# Editing a minibinder against a Bacteroidota acyl-CoA dehydrogenase

Target, acyl-CoA dehydrogenase from Bacteroidota (possibly a single domain): MTRILDERGWLGADIIGGKGNATLFLVIQHADQATQERYLPMMREAVAKGNAEGSSLALLEDRVALGQGKRQIYGSQIGRDNDTGEYFILPLEDPDKVDERRGQVGLDPLAEYPGNWDLTWDPVKYKEQLPALEAKQRQQRK

Starting binder: MSEVEQSRYDFALEVTGSEKEAEEFLDAFADLFEIVDDDDSEATIMQKGNKYADENPEALAALKYLLEKLL

Predicted starting complex, target first:
């Protein structure tokens, strides 16, 4: 898989079809962090050329940022508290403006995404919770 | 078999190239088909697929296999 991407770059929908492009994205999204970081610039270029979906790129950007110990950009990544069963948005940069950033990449507003996970988006409450979420993330990194 | 189930099967057969692999593919994604709504945007479907693959190792294995057949 990685040899083909190294030789040919990101295979866009024009080469492998829309479902093939989605499949490629999901496989990279679930690869190790070194692989994700290696192919992130290639996916950015493919999106700029119209050969990949900006909304899919946003998910990869978020996963890479979180893996680097940074806050995610678009709020696409959801954790679950195993003690309470509650879902929560993993650490997010500038929560008050997240919907502006999501709109720029073709994602729906954040409040609309989590319905299947019974998650309520409240940016005021979220900002109060954020220090605890970051402490939890630091423990999980090792 | 319903028209929806037949359509999913026909897609899986086209992609995998065999009835056995099509059935394995459909089994791996059975629960995802239950949480995708008819009016979901492509972005929402991708977010649901992303989360599903996070939680279902068999689905991720099926995607890796599918990718090899497409390349």
């Amino acid at each position: 898989m990685t040899r083909i991407l190294d030789e040919r770059g990101w295979l866009g929908a024009d080469i492998i079809g829309g479902k093939g492009n989605a499949t490629l994205f999901l496989v990279i999204q679930h690869a190790d962090q070194a692989t994700q970081e290696r192919y992130l610039p290639m996916m950015r270029e493919a999106v700029a050329k119209g050969n990949a979906e900006g909304s899919s790129l946003a998910l990869l950007e978020d996963r890479v940022a979180l893996g680097q110990g940074k806050r995610q950009i678009y709020g696409s990544q959801i954790g679950r508290d195993n003690d309470t069963g509650e879902y929560f948005i993993l650490p997010l940069e500038d929560p008050d403006k997240v919907d502006e950033r999501r709109g720029q990449v073709g994602l729906d507003p954040l409040a609309e995404y989590p319905g299947n996970w019974d998650l309520t988006w409240d940016p005021v409450k979220y900002k109060e919770q954020l220090p605890a979420l970051e402490a939890k993330q630091r423990q999980q990194r090792k | 078999m319903s028209e929806v189930e037949q359509s999913r099967y026909d897609f899986a057969l086209e992609v995998t190239g065999s009835e056995k692999e099509a059935e394995e593919f459909l089994d791996a994604f059975a629960d995802l088909f239950e949480i995708v709504d008819d009016d979901d945007s492509e972005a929402t479907i991708m977010q649901k697929g992303n989360k599903y693959a996070d939680e279902n190792p068999e689905a991720l294995a099926a995607l890796k296999y599918l990718l090899e057949k497409l390349l």

Every structure and every effect on binding described here was computed rather than measured.

## F to L at position 11 and L to I at position 67

The binder's F11, in helix 1, rested against the target's K19, while its L67, in helix 4, touched the target's M1, L24 and V27. Carrying both edits, the modelled complex appeared less stable than the starting design, which stayed on as the parent, the best design so far. The variant could not be placed reliably, and neither edit can be blamed alone.

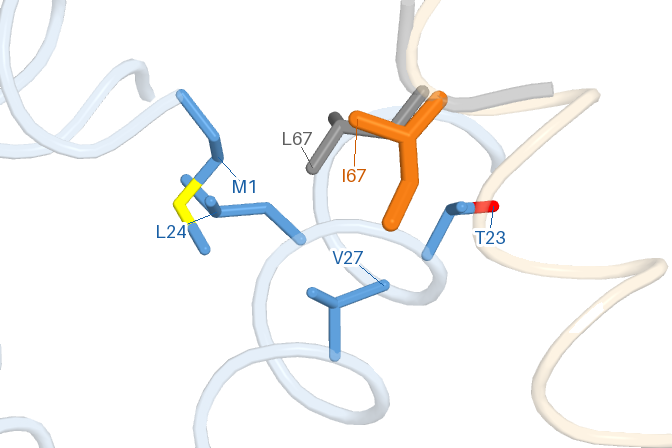
L to I at position 67, overlaid on the parent's pose, with the old side chain gray, the new one orange and target residues M1, T23, L24 and V27 blue. Each close-up shows one of several predicted models, with close polar atoms joined by dashes; a bond that most other predictions lack is treated as absent in the text.

## G to A at position 49 and L to F at position 67

The binder's G49, in helix 3, only grazed the target's L26, and position 67 still held leucine against the target's M1, L24 and V27. With these edits, the binder was predicted to bind more tightly, and the variant became the parent.

A49 still only grazed L26, and F67 traded the target's V27 for T23. Elsewhere, the binder's I35 and E55 gained contacts with the target's W117 and Y87, respectively. Alanine favors a helix more than glycine does and may have steadied helix 3, though this variant did not separate the edits.

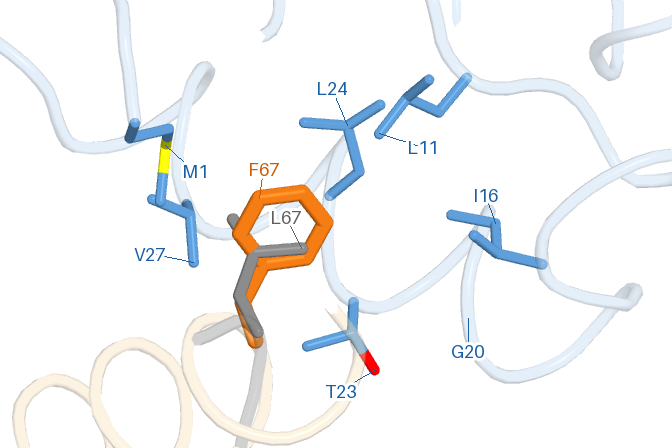
L to F at position 67, among target residues including M1, T23, L24 and V27.

## A to H at position 53

The binder's A53, in helix 3, lay against the target's H30. Following the edit, predicted binding was reduced, and the parent was kept. No dependable pose emerged, so it is only a guess that a rigid, polar ring fitted poorly beside H30.

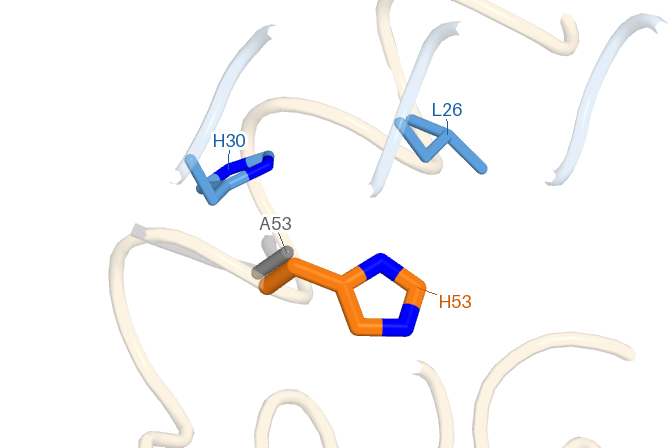
A to H at position 53, beside the target's L26 and H30.

## E to N at position 55

The binder's E55, in helix 3, leaned on the target's Y87 and hydrogen-bonded to it. Carrying asparagine, the binder was expected to attach far less firmly, so E55 stayed. Asparagine is shorter and less suited to helices, either of which could matter, but there was no trustworthy pose to inspect.

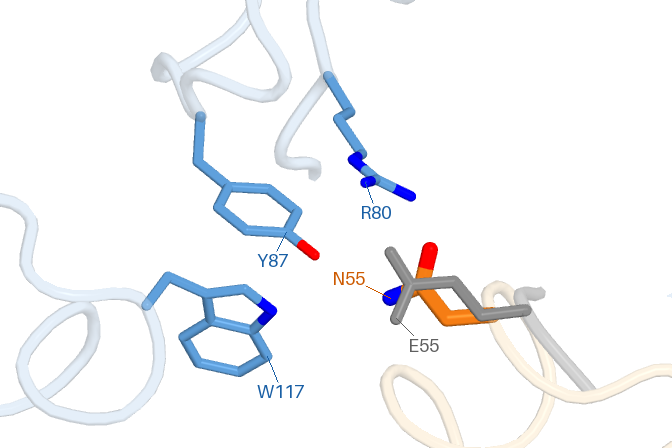
E to N at position 55, with the target's R80, Y87 and W117.

## N to D at position 50

From helix 3, the binder's N50 hydrogen-bonded to the target's Q29, made a backbone hydrogen bond with H30 and touched L59. Predicted binding after the edit improved, and D50 was carried forward.

Aspartate kept those contacts, pressed against Q29, and added hydrogen bonds to the target's H30 and Q77 and a salt bridge with R63. It probably helped by bringing a negative charge to the arginine with almost no change in shape.

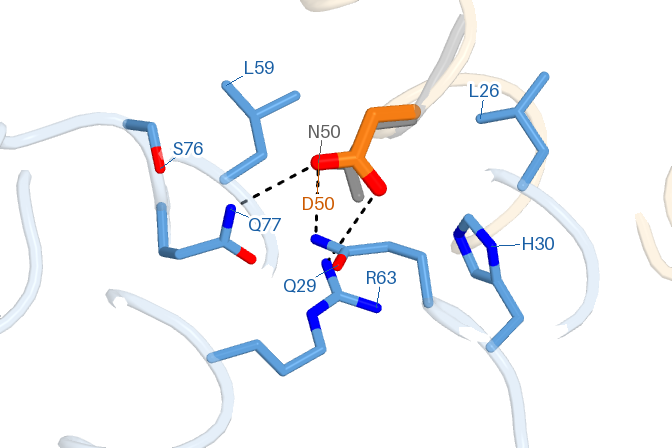
N to D at position 50, with target residues including Q29, H30, R63 and Q77.

## E to D at position 55 and L to F at position 63

The binder's E55 touched and hydrogen-bonded to the target's Y87, while its L63, in helix 4, sat against the target's T23 and L26. With both edits, the modelled complex looked less stable than the parent, and neither was kept.

D55 retained only the hydrogen bond, and F63 touched only L26. The binder shifted, and its D54 lost a backbone hydrogen bond with the target's H30. The shorter acid, the bulkier ring or both may have disturbed the fit.

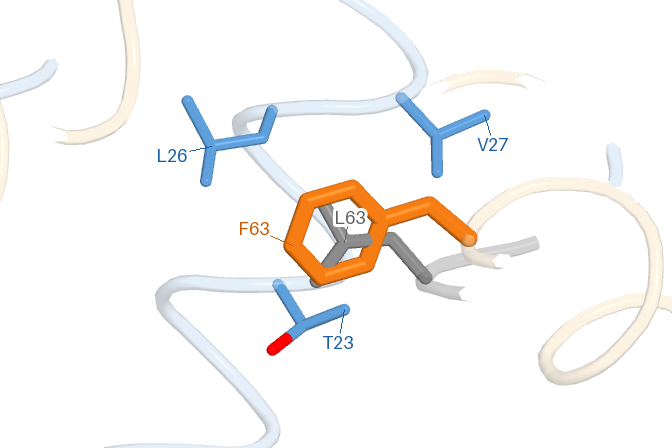
L to F at position 63, with the target's T23, L26 and V27.

## D to T at position 50

The binder's D50 engaged the target's Q29, H30, L59, R63 and Q77. Once threonine took its place, the binder was predicted to bind far more loosely, and D50 stayed. The pose was uncertain, but threonine cannot form a salt bridge, a likely part of the cost.

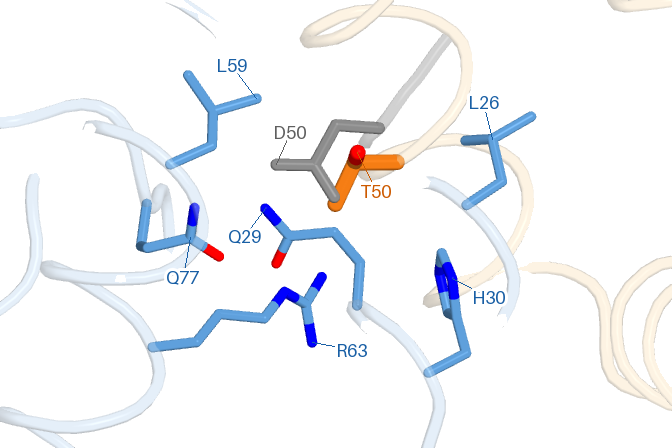
D to T at position 50, with target residues including Q29, H30, R63 and Q77.

## F to L at position 67

This edit restored the binder's original leucine where F67 touched the target's M1, T23 and L24. Following it, computed binding was greatly enhanced, giving a new parent.

L67 contacted the target's M1, L24 and V27 again, and the binder's S7 gained a hydrogen bond to the target's K19. Leucine probably fits this nonpolar patch better than a large ring. In hindsight, the earlier paired gain likely came from A49.

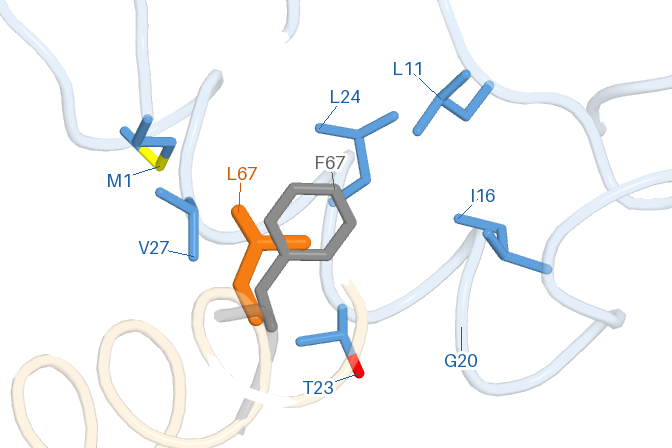
F to L at position 67, among target residues including M1, T23, L24 and V27.

## L to I at position 63

In this parent, the binder's L63 rested on the target's L26. Carrying isoleucine, the binder was expected to hold on much less firmly, and the edit was dropped. I63 still touched L26, so the contacts do not explain the loss. Branching next to the backbone may sit less comfortably in this helix.

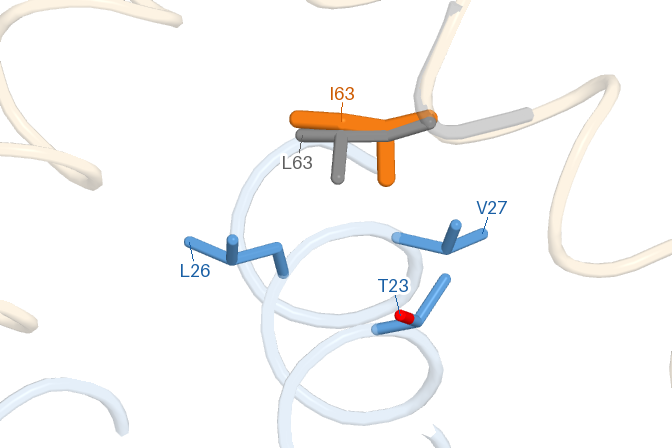
L to I at position 63, with the target's T23, L26 and V27.

## Q to N at position 47

The binder's Q47, in helix 3, lay against the target's L59, L107 and Y113, with a hydrogen bond to R102 and a backbone hydrogen bond with Y113. Predicted binding after the edit fell sharply, so Q47 remained.

N47 kept L59 and Y113 and found the target's S76, but lost L107 and R102. The binder's S7 and I35 also lost their contacts with the target's K19 and W117. One carbon shorter, the side chain apparently could not reach R102, and new hydrogen bonds did not compensate.

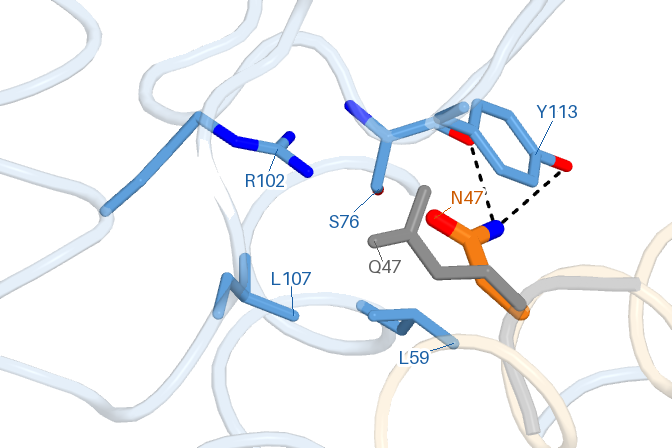
Q to N at position 47, with the target's L59, S76, R102, L107 and Y113.

## F to L at position 11 and L to I at position 63

The binder's F11 and L63 touched the target's K19 and L26, respectively. Carrying both edits, the modelled complex appeared far less stable than the parent, which was retained.

Both new residues kept those partners, but the binder's S7, D54 and K64 each lost an interaction, with the target's K19, H30 and V27 in turn. I63 had been costly alone, so the part played by L11 is unclear.

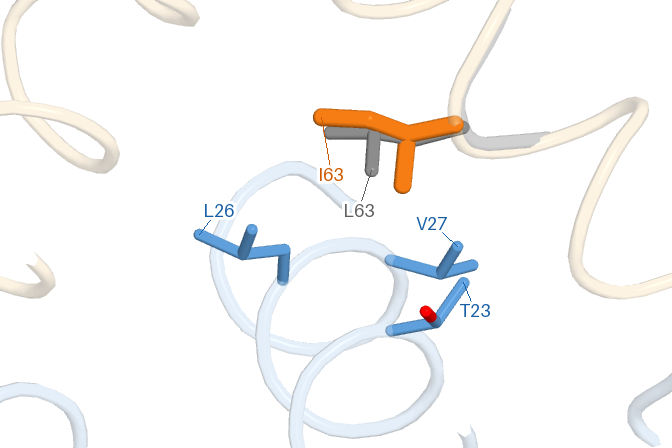
L to I at position 63 in the paired variant, with the target's T23, L26 and V27.

## L to M at position 60

The binder's L60, in helix 4, leaned on the target's H30. With methionine in place, the binder was predicted to bind much more loosely, and leucine stayed.

M60 reached the target's V27 as well as H30. The binder's D54 settled against H30 but lost its backbone hydrogen bond there, and its S7 let go of the target's K19. The longer side chain may have gained contact at the expense of polar geometry.

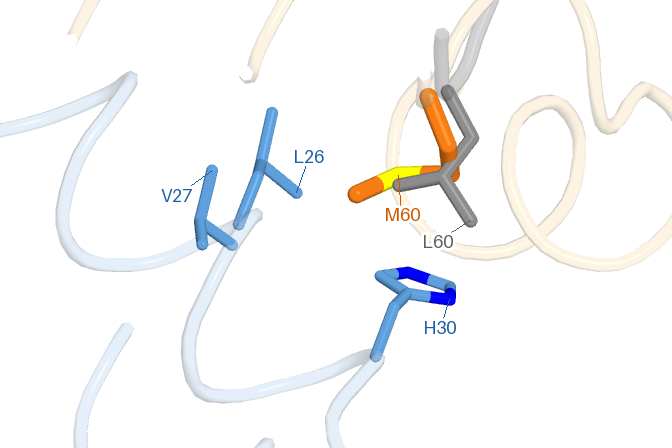
L to M at position 60, with the target's L26, V27 and H30.

## D to E at position 40 and A to L at position 53

The binder's D40, in a loop, had no lasting contact with the target, while its A53 touched the target's H30. Following these edits, predicted binding was enhanced, and both passed into the parent.

E40 likewise found no steady partner, whereas L53 spanned the target's L26 and H30. The binder's L63 gained the target's V27, although D54 lost its backbone hydrogen bond with H30. Leucine may fill nonpolar space that histidine suited poorly, but it was never tested alone.

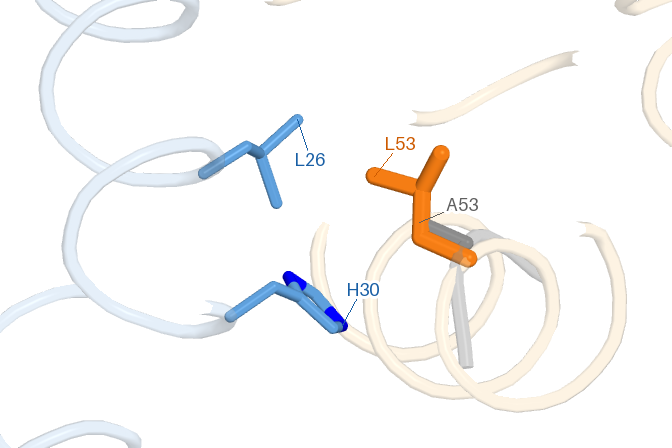
A to L at position 53, beside the target's L26 and H30.

## D to T at position 50, alongside L53

In the new parent, the binder's D50 still held the target's Q29, H30, L59, R63 and Q77. Carrying threonine, the binder was again expected to attach far less firmly, and D50 was kept.

T50 touched Q29 and H30 and retained the backbone hydrogen bond, but the salt bridge and the other hydrogen bonds vanished, which probably explains the loss. The binder's A49 also closed on the target's L26, while Q47 left the target's L107.

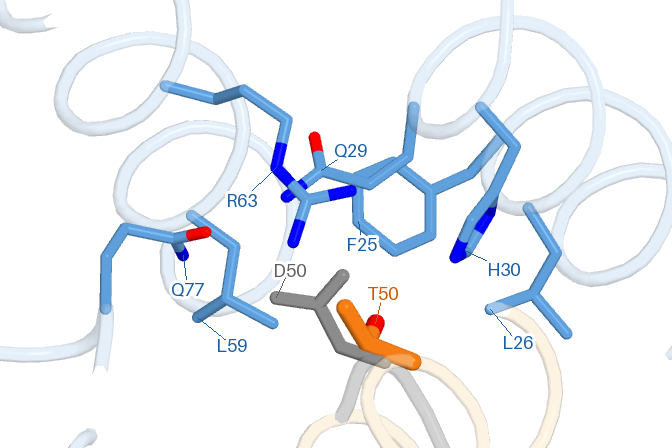
D to T at position 50, with target residues including L26, Q29, H30, R63 and Q77.

## F to L at position 11 and I to M at position 35

The binder's F11 now covered the target's K19 and G20, and its I35, in helix 2, touched the target's W117. Computed binding after these edits dropped steeply, and the parent stood.

M35 kept W117 and added the target's N116, but L11 lost G20. The binder's S7 lost K19, and its L70 lost the target's I16 and G20. The aromatic ring may support this part of the interface, although L11 was never tried alone.

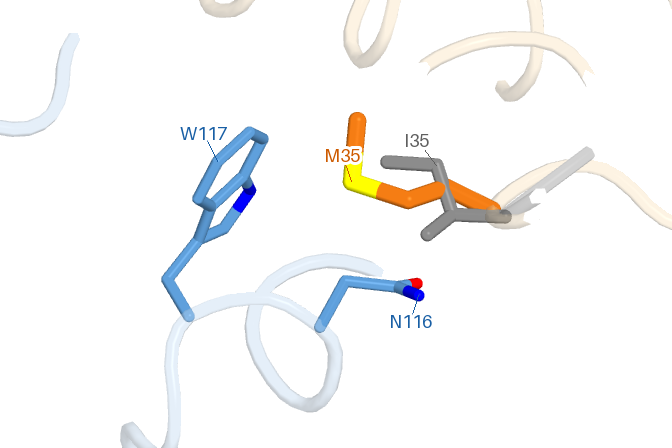
I to M at position 35, with the target's N116 and W117.

## K to V at position 51

The binder's K51, in helix 3, lay along the target's I78, Y87 and W117 and hydrogen-bonded to the I78 backbone. With valine, the modelled complex appeared about as stable as the parent, which kept its place.

V51 touched I78 and W117 without the hydrogen bond or Y87, and the binder's Q47 lost its backbone bond with the target's Y113. Nonpolar contact may matter more here than lysine's charged tip.

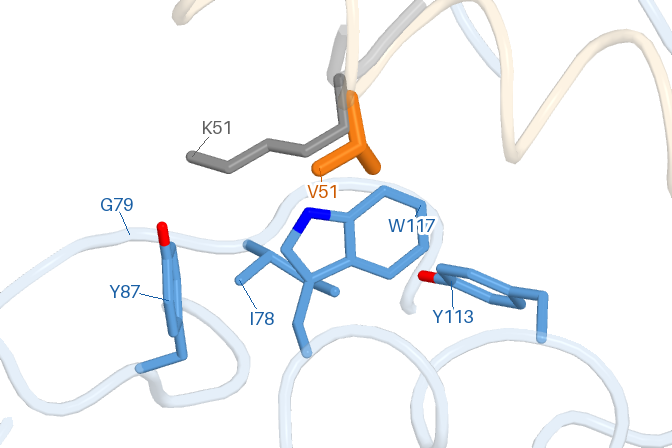
K to V at position 51, with target residues including I78, Y87 and W117.

## E to M at position 55

The binder's E55 still touched and hydrogen-bonded to the target's Y87. Once methionine replaced it, the binder was predicted to bind about as before, and the parent was unchanged.

M55 turned to the target's W117, which the binder's I35 no longer touched, and K51 stopped pressing on the target's I78. Methionine may have swapped one useful contact for another, using a length that asparagine and aspartate lack.

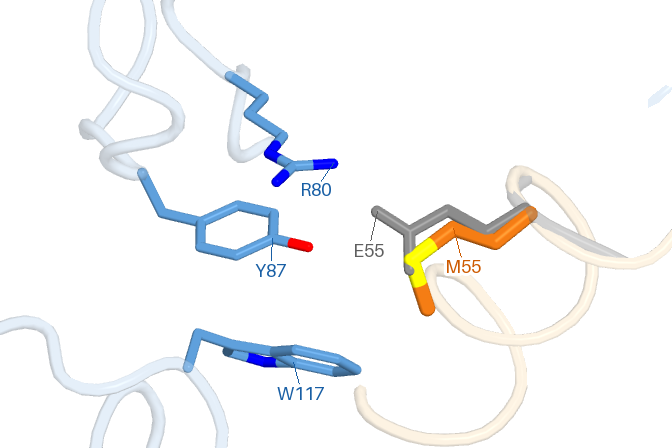
E to M at position 55, with the target's R80, Y87 and W117.

## The final design: E40, A49, D50 and L53

The best design carried D to E at position 40, G to A at position 49, N to D at position 50 and A to L at position 53. It was predicted to bind far better than the start, with a confidently modelled interface.

Final binder: MSEVEQSRYDFALEVTGSEKEAEEFLDAFADLFEIVDDDESEATIMQKADKYLDENPEALAALKYLLEKLL

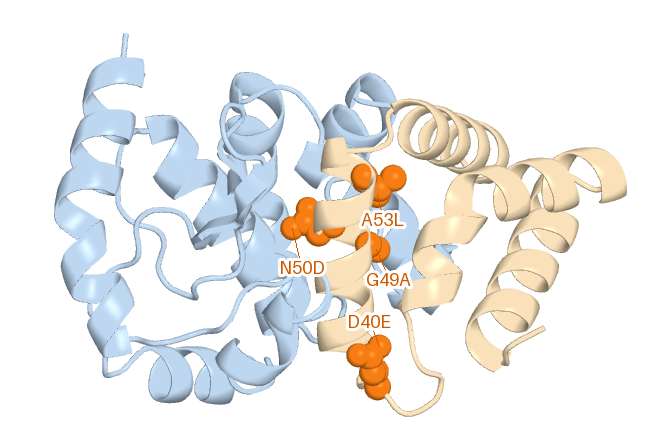
The final complex, with the target pale blue, the binder pale orange and the side chains that differ from the start as orange spheres.

## What this target wants from a binder

The predictions favor a polar core on binder helix 3. Aspartate at position 50 meets the target's Q29, H30, Q77 and R63, sharing that arginine with the binder's D54, while glutamine at 47 has the length to reach the target's R102. Alanine at 49 and leucine at 53 also appear welcome, though each arrived with another edit.

On binder helix 4, the predictions favor leucine at 60, 63 and 67, facing the target's stretch from T23 to H30. Phenylalanine is the safer choice at binder position 11. Near the target's Y87 and W117 there is more freedom: binder position 51 accepted lysine or valine, and 55 accepted glutamate or methionine.

They argue against threonine at 50, histidine at 53, methionine at 60, isoleucine at 63, phenylalanine at 67, and shortening 47 or 55 to asparagine. Against this target, even swaps between similar side chains could carry a large predicted cost when they changed reach or branching.